Student: The target is a histidine phosphatase family protein from Eubacteriales, or possibly one domain of it.

Target sequence: MENAITRLYLVRHCQSMGNLQNIFQGQHEYDVSPVGEQQLALLSLRFRNIHLDAIYSSPLQRAAKTAEAINVYHNLPITPLDDLMEIDVGELEAKPLGDLPALYPVLSRHWNETPQDCVFPGGESMRQVFERASSALRTILAESAGKTVLVASHGCLLRSMACALLYGTVGALPQVVLSGNTSVSEFEVSASGVRVVRMNDLSHLPPELLGDPHQYDLKK

Starting nanobody: QVQLVESGGGSVQPGESLRLSCQASGRIVRFLLMAWYRQAPGKQRELVARITNEDFKLYGDSAWGRFTISRDNTRNTVYLQMTSLNVEDTAVYYCNGDTDESGDPESEGSYWGRGTQVTVSS

The two are predicted to dock like this:
């Protein structure tokens, strides 16, 4: 039986000043870092010969600028979706990552071990992010049969979107790691199911532009 | 005790089809995730397909476009319909069930069958 296949790219935004300064970033704006600009140039080259039909983006500038860099050789409209914004981290916004285990020990343990149980005071829970990531995924896929589409977003949002796609349940979040600024994950999706083509690919970056894969391990 | 029992394996020629079944028995257990893995001689065990109790399906590269996973929750049974079989599909096929939604096949909530042999040869 023939099924129309959607090719789906998930791309985490480039390095921001918040990543560079090791602070927790939610829905506040942070400028693209100098390393981030270099990452964007290489991301543009990676996608120059890859066919795309549509680009969706978080409205936050770090993600929108990443979508713009991908779009340099494609000249497509970029559709902003509020549901693609990063988790609202509430009180933790802009706090140094190194301070969090002492200040928020229960939240830090959940973050490391059972991210689905994270609740950010004054912000969102990870379960809420999973719900809006799932909703955005359904909306995007409903319009994308037989097309190649790209989503530019953030660490927690894309982790939840991949979890919804691969497992269909928030409890499996520990099995999903989306890492590295500008990482590219690629899936084939049809009515009959999903196949992973690649996860968290950073092959467009030289070693000096790679980040610390453990930057967000909130251990004392 | 919970046991997963595979059936439907056997020998076939290239291009033919087989349907594997895996039924849970013993005490009543609700599996949130069920899956098929396979292991060919000298190779690592690999995921063939996974299905949730909400019918979300993931396929490995070897299965994509040729195999279909399905489940019957009332019978605690998962199936693998294999078509267009080739020699590279020769392996022991294992059923896996996960009672917690962890998705981790090595978790305490994960159960394995003993496997069923599939042989594809001309």
């Amino acid at each position: 039986m023939e099924n129309a296949i959607t090719r789906l790219y998930l791309v985490r935004h480039c390095q921001s000043m918040g990543n560079l300064q090791n602070i927790f970033q939610g829905q506040h704006e942070y400028d693209v870092s100098p390393v981030g600009e270099q990452q964007l140039a290489l991301l543009s080259l990676r996608f120059r010969n890859i066919h795309l039909d549509a680009i969706y983006s978080s409205p936050l500038q770090r993600a929108a600028k990443t979508a713009e860099a991908i779009n340099v050789y494609h000249n497509l409209p970029i559709t902003p979706l509020d549901d693609l914004m990063e988790i609202d981290v509430g009180e933790l916004e802009a706090k140094p990552l190194g301070d969090l285990p002492a200040l928020y020990p229960v939240l830090s343990r959940h973050w490391n071990e059972t991210p689905q149980d994270c609740v950010f005071p004054g912000g969102e829970s990870m379960r809420q992010v999973f719900e809006r990531a799932s909703s955005a995924l359904r909306t995007i896929l409903a319009e994308s049969a037989g097309k190649t589409v790209l989503v530019a977003s953030h660490g927690c949002l894309l982790r939840s979107m991949a979890c919804a796609l691969l497992y269909g349940t928030v409890g499996a979040l520990p099995q999903v790691v989306l890492s590295g600024n500008t990482s590219v994950s690629e899936f084939e999706v049809s009515a009959s199911g999903v196949r992973v083509v690649r996860m968290n690919d950073l092959s467009h970056l030289p070693p000096e532009l790679l980040g610390d894969p453990h930057q967000y391990d909130l251990k004392k | 005790q919970v046991q997963l029992v595979e059936s439907g394996g056997g020998s076939v020629q290239p291009g033919e089809s087989l349907r594997l079944s895996c039924q849970a028995s013993g005490r009543i257990v609700r599996f949130l995730l069920m899956a098929w893995y396979r292991q060919a001689p000298g190779k690592q065990r690999e995921l063939v397909a996974r299905i949730t109790n909400e019918d979300f399906k993931l396929y490995g590269d070897s299965a994509w476009g040729r195999f279909t996973i399905s489940r019957d929750n009332t019978r605690n049974t998962v199936y693998l319909q294999m078509t267009s079989l080739n020699v590279e599909d020769t392996a022991v096929y294992y059923c896996n069930g996960d009672t917690d939604e962890s998705g981790d096949p090595e978790s305490e909530g994960s159960y394995w069958g003993r496997g069923t042999q599939v042989t594809v040869s001309s």

Tutor: Every structure and every effect on binding described here comes from computation, not from experiment.

Student: Numbering sequentially along each chain, the first mutant combines R50V in the nanobody's CDR2 with G103T in CDR3. How does it fare?

Tutor: It is expected to be a much weaker binder, so the starting sequence remains the working design. R50 hydrogen-bonds to the backbone of target L166 and lies against Y167, both in a helix, while G103 only grazes target Y167 and Q175. The mutant has no reliable modelled pose. Valine cannot supply that hydrogen bond, which is a plausible cause, but the replacements are not tested separately.

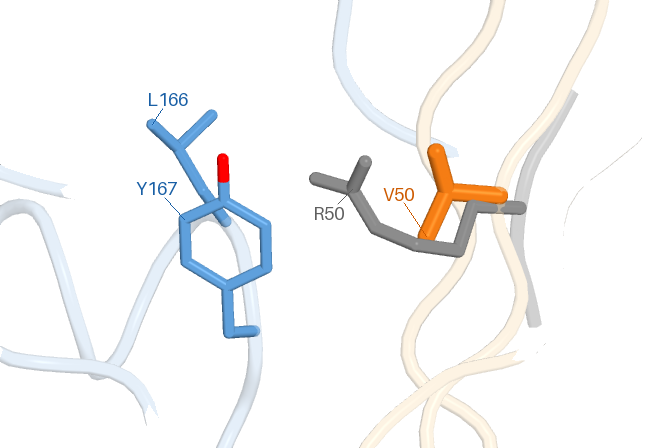
R50V beside target L166 and Y167, with the old side chain in gray, the new one in orange and target residues in blue. Here and below, any dashes link polar atoms that lie close in one sampled model; the description keeps to bonds found in a majority of the models.

Student: What about L58N, in CDR2?

Tutor: Predicted affinity decreases sharply. Binder L58 rests against target L166 and V194, bridging the helix and a strand. With asparagine, the complex cannot be modelled with confidence. A polar amide is probably a poor substitute for leucine between these hydrophobic side chains.

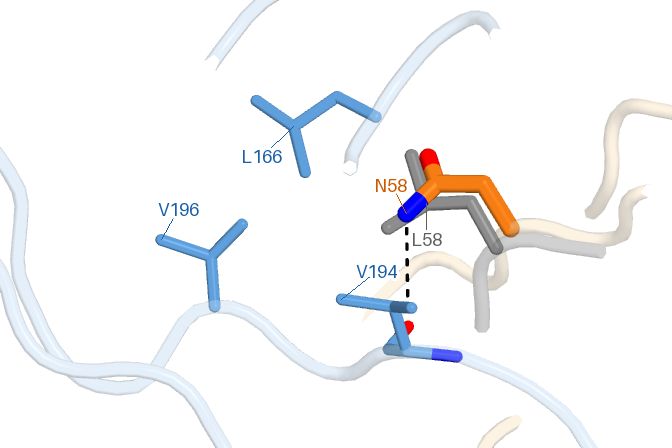
L58N with target L166, V194 and V196.

Student: And R50Y?

Tutor: It ranks better and becomes the working design. Like arginine, Y50 hydrogen-bonds to the target's L166 backbone and contacts Y167, so a positive charge seems unnecessary here. Elsewhere, binder L58 loses contact with target V194, and binder E101 loses its backbone hydrogen bond with target A172. These contacts do not explain the improvement.

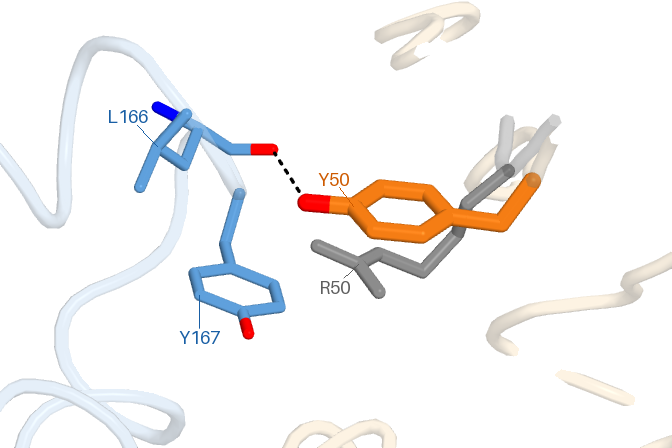
R50Y with target L166 and Y167.

Student: What happens with Y50F?

Tutor: There is a large predicted loss, and no trustworthy pose. Phenylalanine keeps the ring but lacks the hydroxyl that lets tyrosine bond to the backbone of target L166. Since arginine and tyrosine can both donate a hydrogen bond at a distance, I infer that position 50 needs a donor with enough reach.

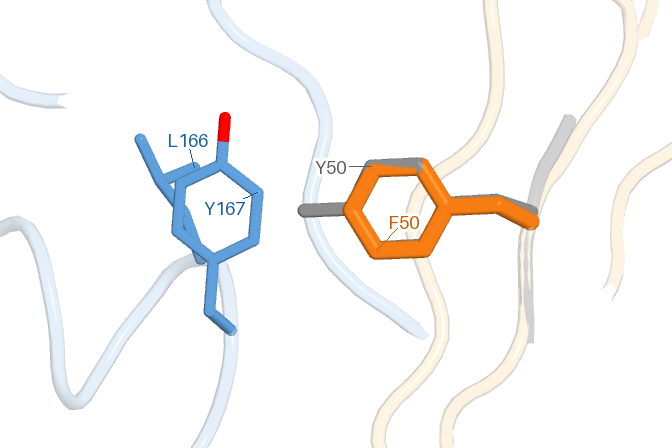
Y50F with target L166 and Y167.

Student: How does K57Y in CDR2 compare with the working design?

Tutor: It ranks far worse. Binder K57 pairs with target V194 through a hydrogen bond between their backbones. Tyrosine could make that bond in principle, yet the mutant's placement on the target is uncertain. A bulky ring may fit badly beside the strand, though the contacts do not establish this.

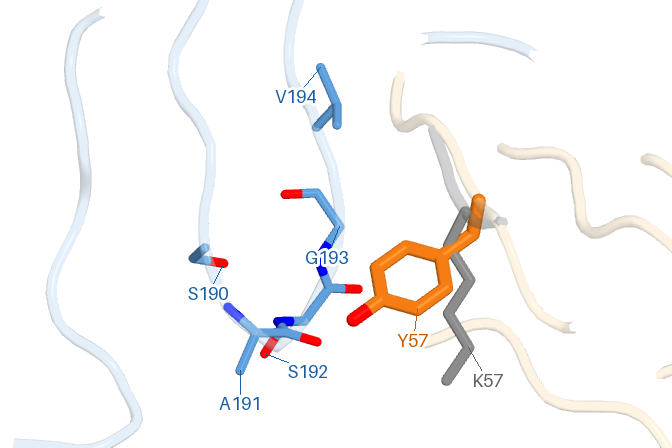
K57Y overlaid on the working design's pose, with target S190, A191, S192, G193 and V194.

Student: What does G103M do in CDR3?

Tutor: Predicted affinity increases, and the replacement is carried forward. G103 has no consistent target contact in the working design, whereas M103 lies against target Y167 and T169. Binder D104 also picks up contact with target Q175. Methionine's long, flexible, nonpolar side chain probably covers surface that glycine leaves bare. The earlier threonine came with R50V, so we cannot tell how a shorter side chain would do alone.

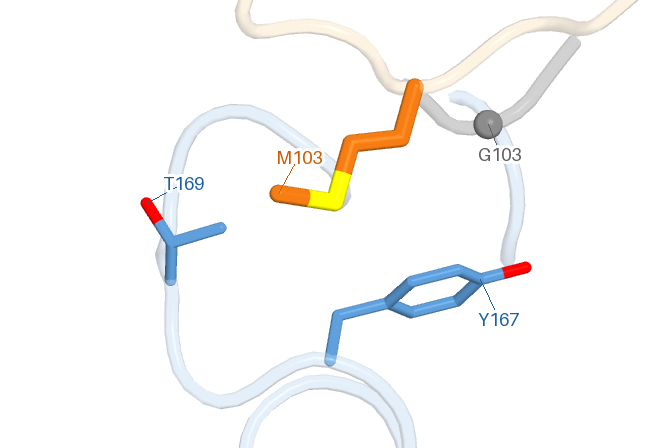
G103M with target Y167 and T169.

Student: And next door, S102R?

Tutor: This mutant is expected to be a stronger binder, so the working design now holds Y50, R102 and M103. Binder S102 only brushes target G171, A172 and Q175. R102 rests against target P174 and makes a backbone hydrogen bond to Q175, while binder D104 gives up its Q175 contact. No salt bridge appears, so the benefit may come from arginine's length and the way the loop settles more than from its charge.

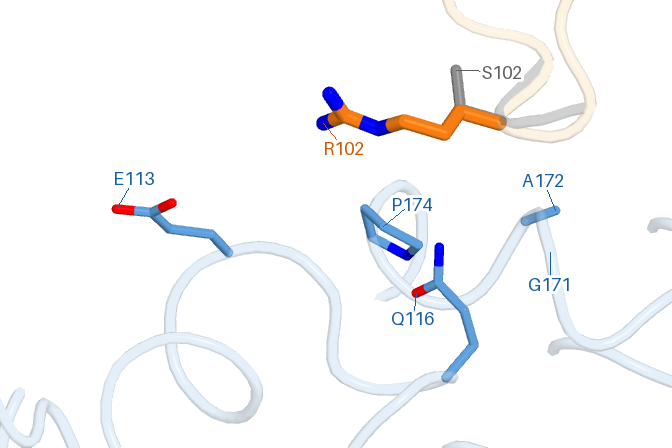
S102R with target E113, Q116, G171, A172 and P174.

Student: Back in CDR2, what about Y59N?

Tutor: It brings a large predicted loss. Binder Y59 shares a backbone hydrogen bond with target V194, and the asparagine mutant yields no dependable pose. A backbone bond alone would not require tyrosine. However, Y59 also lies against target G193 in the starting design, so its ring may help seat this segment along the strand.

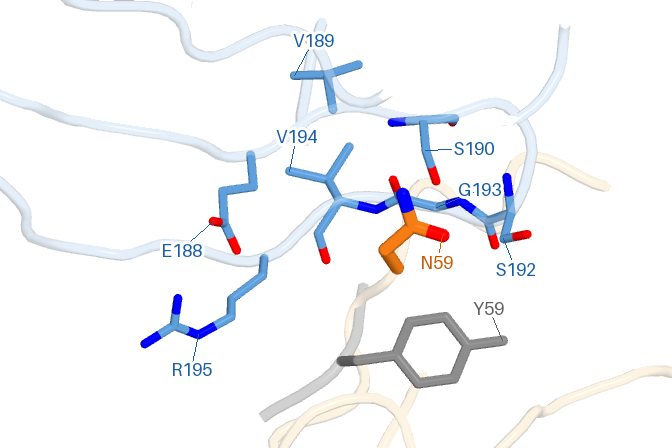
Y59N overlaid on the working design's pose, with target E188, V189, S190, S192, G193, V194 and R195.

Student: How does Y59K fare?

Tutor: It too ranks far worse. Without a credible pose, we cannot say what becomes of the bond to target V194. Lysine is longer than asparagine and charged, but neither offers a broad, flat surface. That fits the idea that the ring matters, whether for meeting the target or for holding the nanobody's own shape.

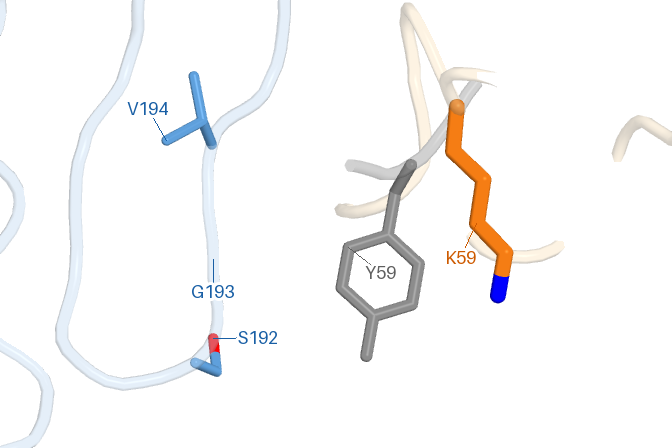
Y59K with target S192, G193 and V194.

Student: And K57S?

Tutor: Predicted affinity decreases, though less steeply than with tyrosine, and K57 stays. S57 keeps the backbone hydrogen bond with target V194, and binder T52 even gains contact with target Y167, so the contacts leave the loss unexplained. Lysine outranks both a small and a bulky substitute, which suggests that its length, flexibility or charge contributes something.

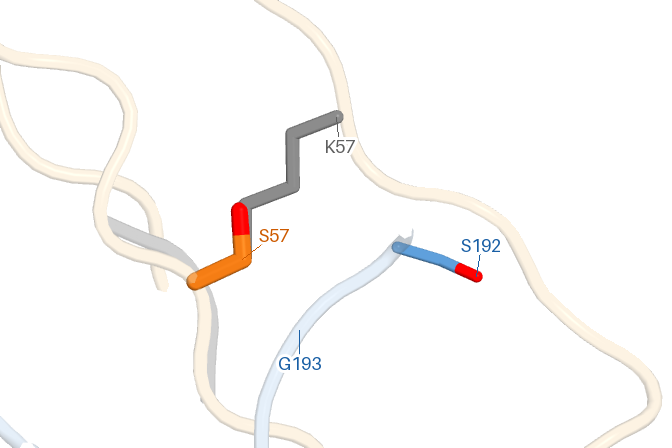
K57S with target S192 and G193.

Student: What if Y50T and Y59R come together?

Tutor: That mutant is expected to be a much weaker binder, and its pose is unresolved. It alters both the residue that bonds to target L166 and one that pairs with target V194. Threonine has a hydroxyl but is probably too short to stand in for Y50, and arginine removes the aromatic ring at 59. Either or both could be responsible.

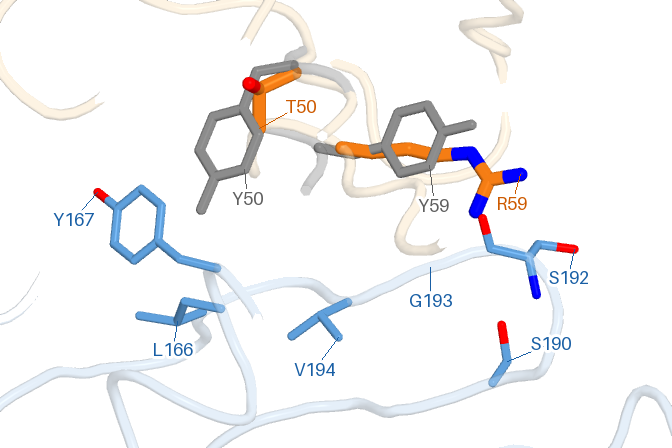
Y50T and Y59R overlaid on the working design's pose, with target L166, Y167, S190, S192, G193 and V194.

Student: What about L33I, in CDR1?

Tutor: It ranks about the same, and the working design keeps leucine. Both side chains touch target Y167, although binder E101 loses contact with target G171 in the mutant. This spot seems to accept either shape of similarly sized hydrophobic residue.

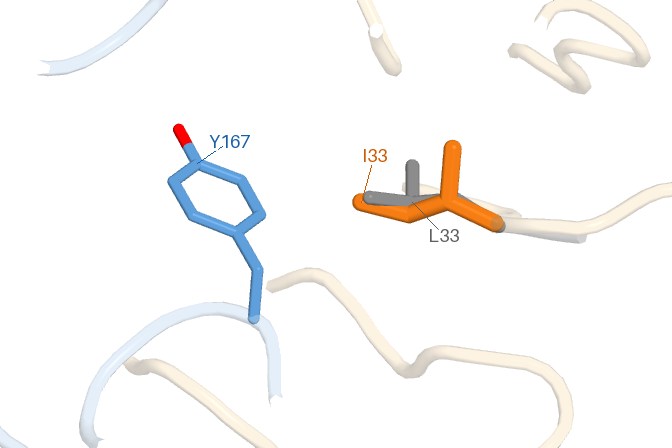
L33I with target Y167.

Student: How does F56Y in CDR2 do with P105Y in CDR3?

Tutor: The pair gives a large predicted loss. Binder F56 sits against target Y167 and G168, where the helix runs into a loop, while binder P105 has only a glancing contact with target Q175. The mutant cannot be placed reliably. An added hydroxyl at 56 might be hard to accommodate, or removing proline might loosen CDR3, but we cannot separate those possibilities.

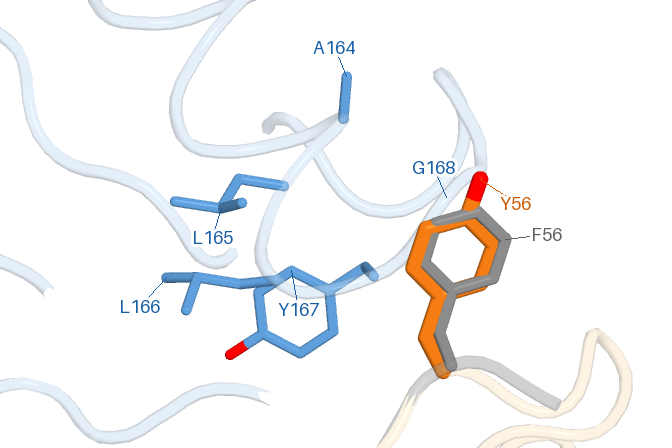
F56Y with target A164, L165, L166, Y167 and G168.

Student: And T52F, in CDR2?

Tutor: Predicted affinity decreases greatly. Binder T52 only skims target Y167, and with phenylalanine no convincing complex emerges. Binder L33, Y50, F56 and M103 already surround that tyrosine, so another ring may crowd the site or disturb CDR2. A light contact does not necessarily mean there is room to fill.

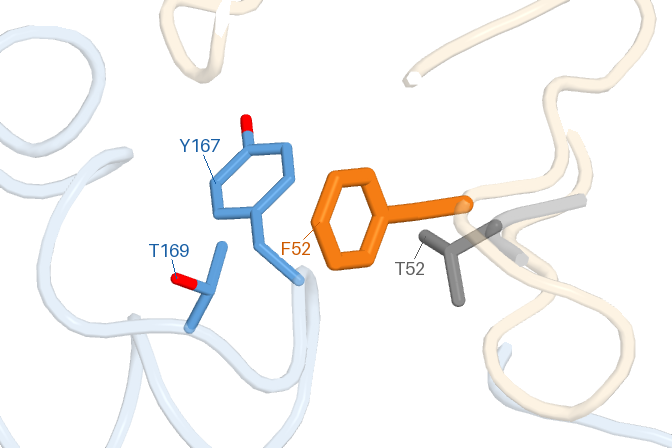
T52F with target Y167 and T169.

Student: What happens with Y50R and F56V together?

Tutor: The mutant ranks better, and both replacements enter the working design. The restored R50 keeps the hydrogen bond to target L166's backbone and the contact with Y167. V56 still touches target Y167 but, unlike phenylalanine, not G168. Binder L58 trades target L166 for V194, and binder L33 loses contact with target Y167.

Arginine ranked below tyrosine when F56 was present, so valine may be helping, or the best choice at 50 may depend on its surroundings. Neither replacement is isolated in this background, and the contacts offer no clear explanation.

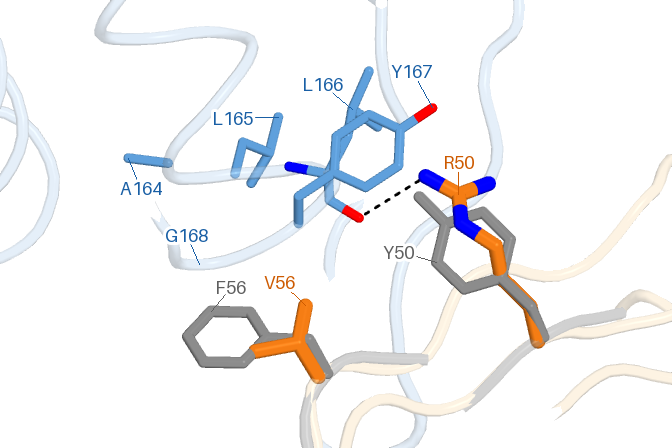
Y50R and F56V with target A164, L165, L166, Y167 and G168.

Student: Which design is best overall?

Tutor: That last mutant, which is expected to be a much stronger binder than the start and has a confidently modelled interface. With position 50 back to arginine, it differs from the start by F56V, S102R and G103M.

Final sequence: QVQLVESGGGSVQPGESLRLSCQASGRIVRFLLMAWYRQAPGKQRELVARITNEDVKLYGDSAWGRFTISRDNTRNTVYLQMTSLNVEDTAVYYCNGDTDERMDPESEGSYWGRGTQVTVSS

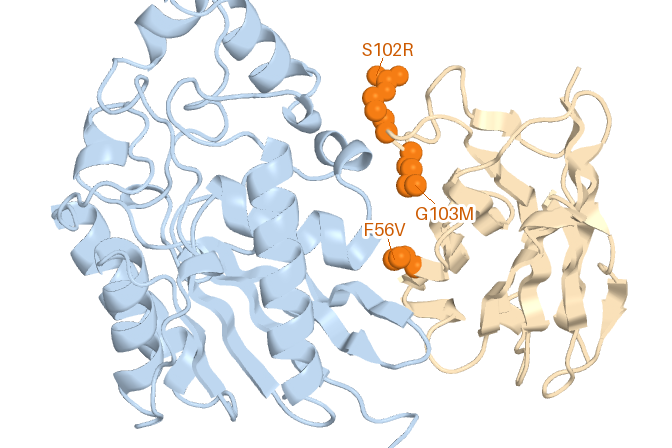
The whole final complex, with the target in pale blue, the binder in pale orange and the side chains that differ from the start as orange spheres.

Student: So what does this target want from a binder?

Tutor: Around target L166 and Y167, the predictions favor a long hydrogen-bond donor at binder position 50, either arginine or tyrosine. They also favor nonpolar cover for Y167, supplied by M103, which reaches target T169 too, and by residue 56, where valine suffices alongside R50.

Along the target strand, they favor keeping K57 and aromatic Y59, whose backbones pair with V194, and hydrophobic L58 between them. In the final model, framework D61 forms a salt bridge with target R195, and W64 hydrogen-bonds to target E188 while lying across the strand and I5. In CDR3, E101 and R102 make backbone hydrogen bonds with target A172 and Q175, and arginine is preferred to serine at 102. D61, W64 and E101 are never varied, so their importance is inferred from contacts alone.

The predictions argue against losing the donor at 50, putting asparagine at 58, swapping the ring at 59 for a polar or charged side chain, shrinking 57 to serine, or adding a bulky ring at 52 or 57.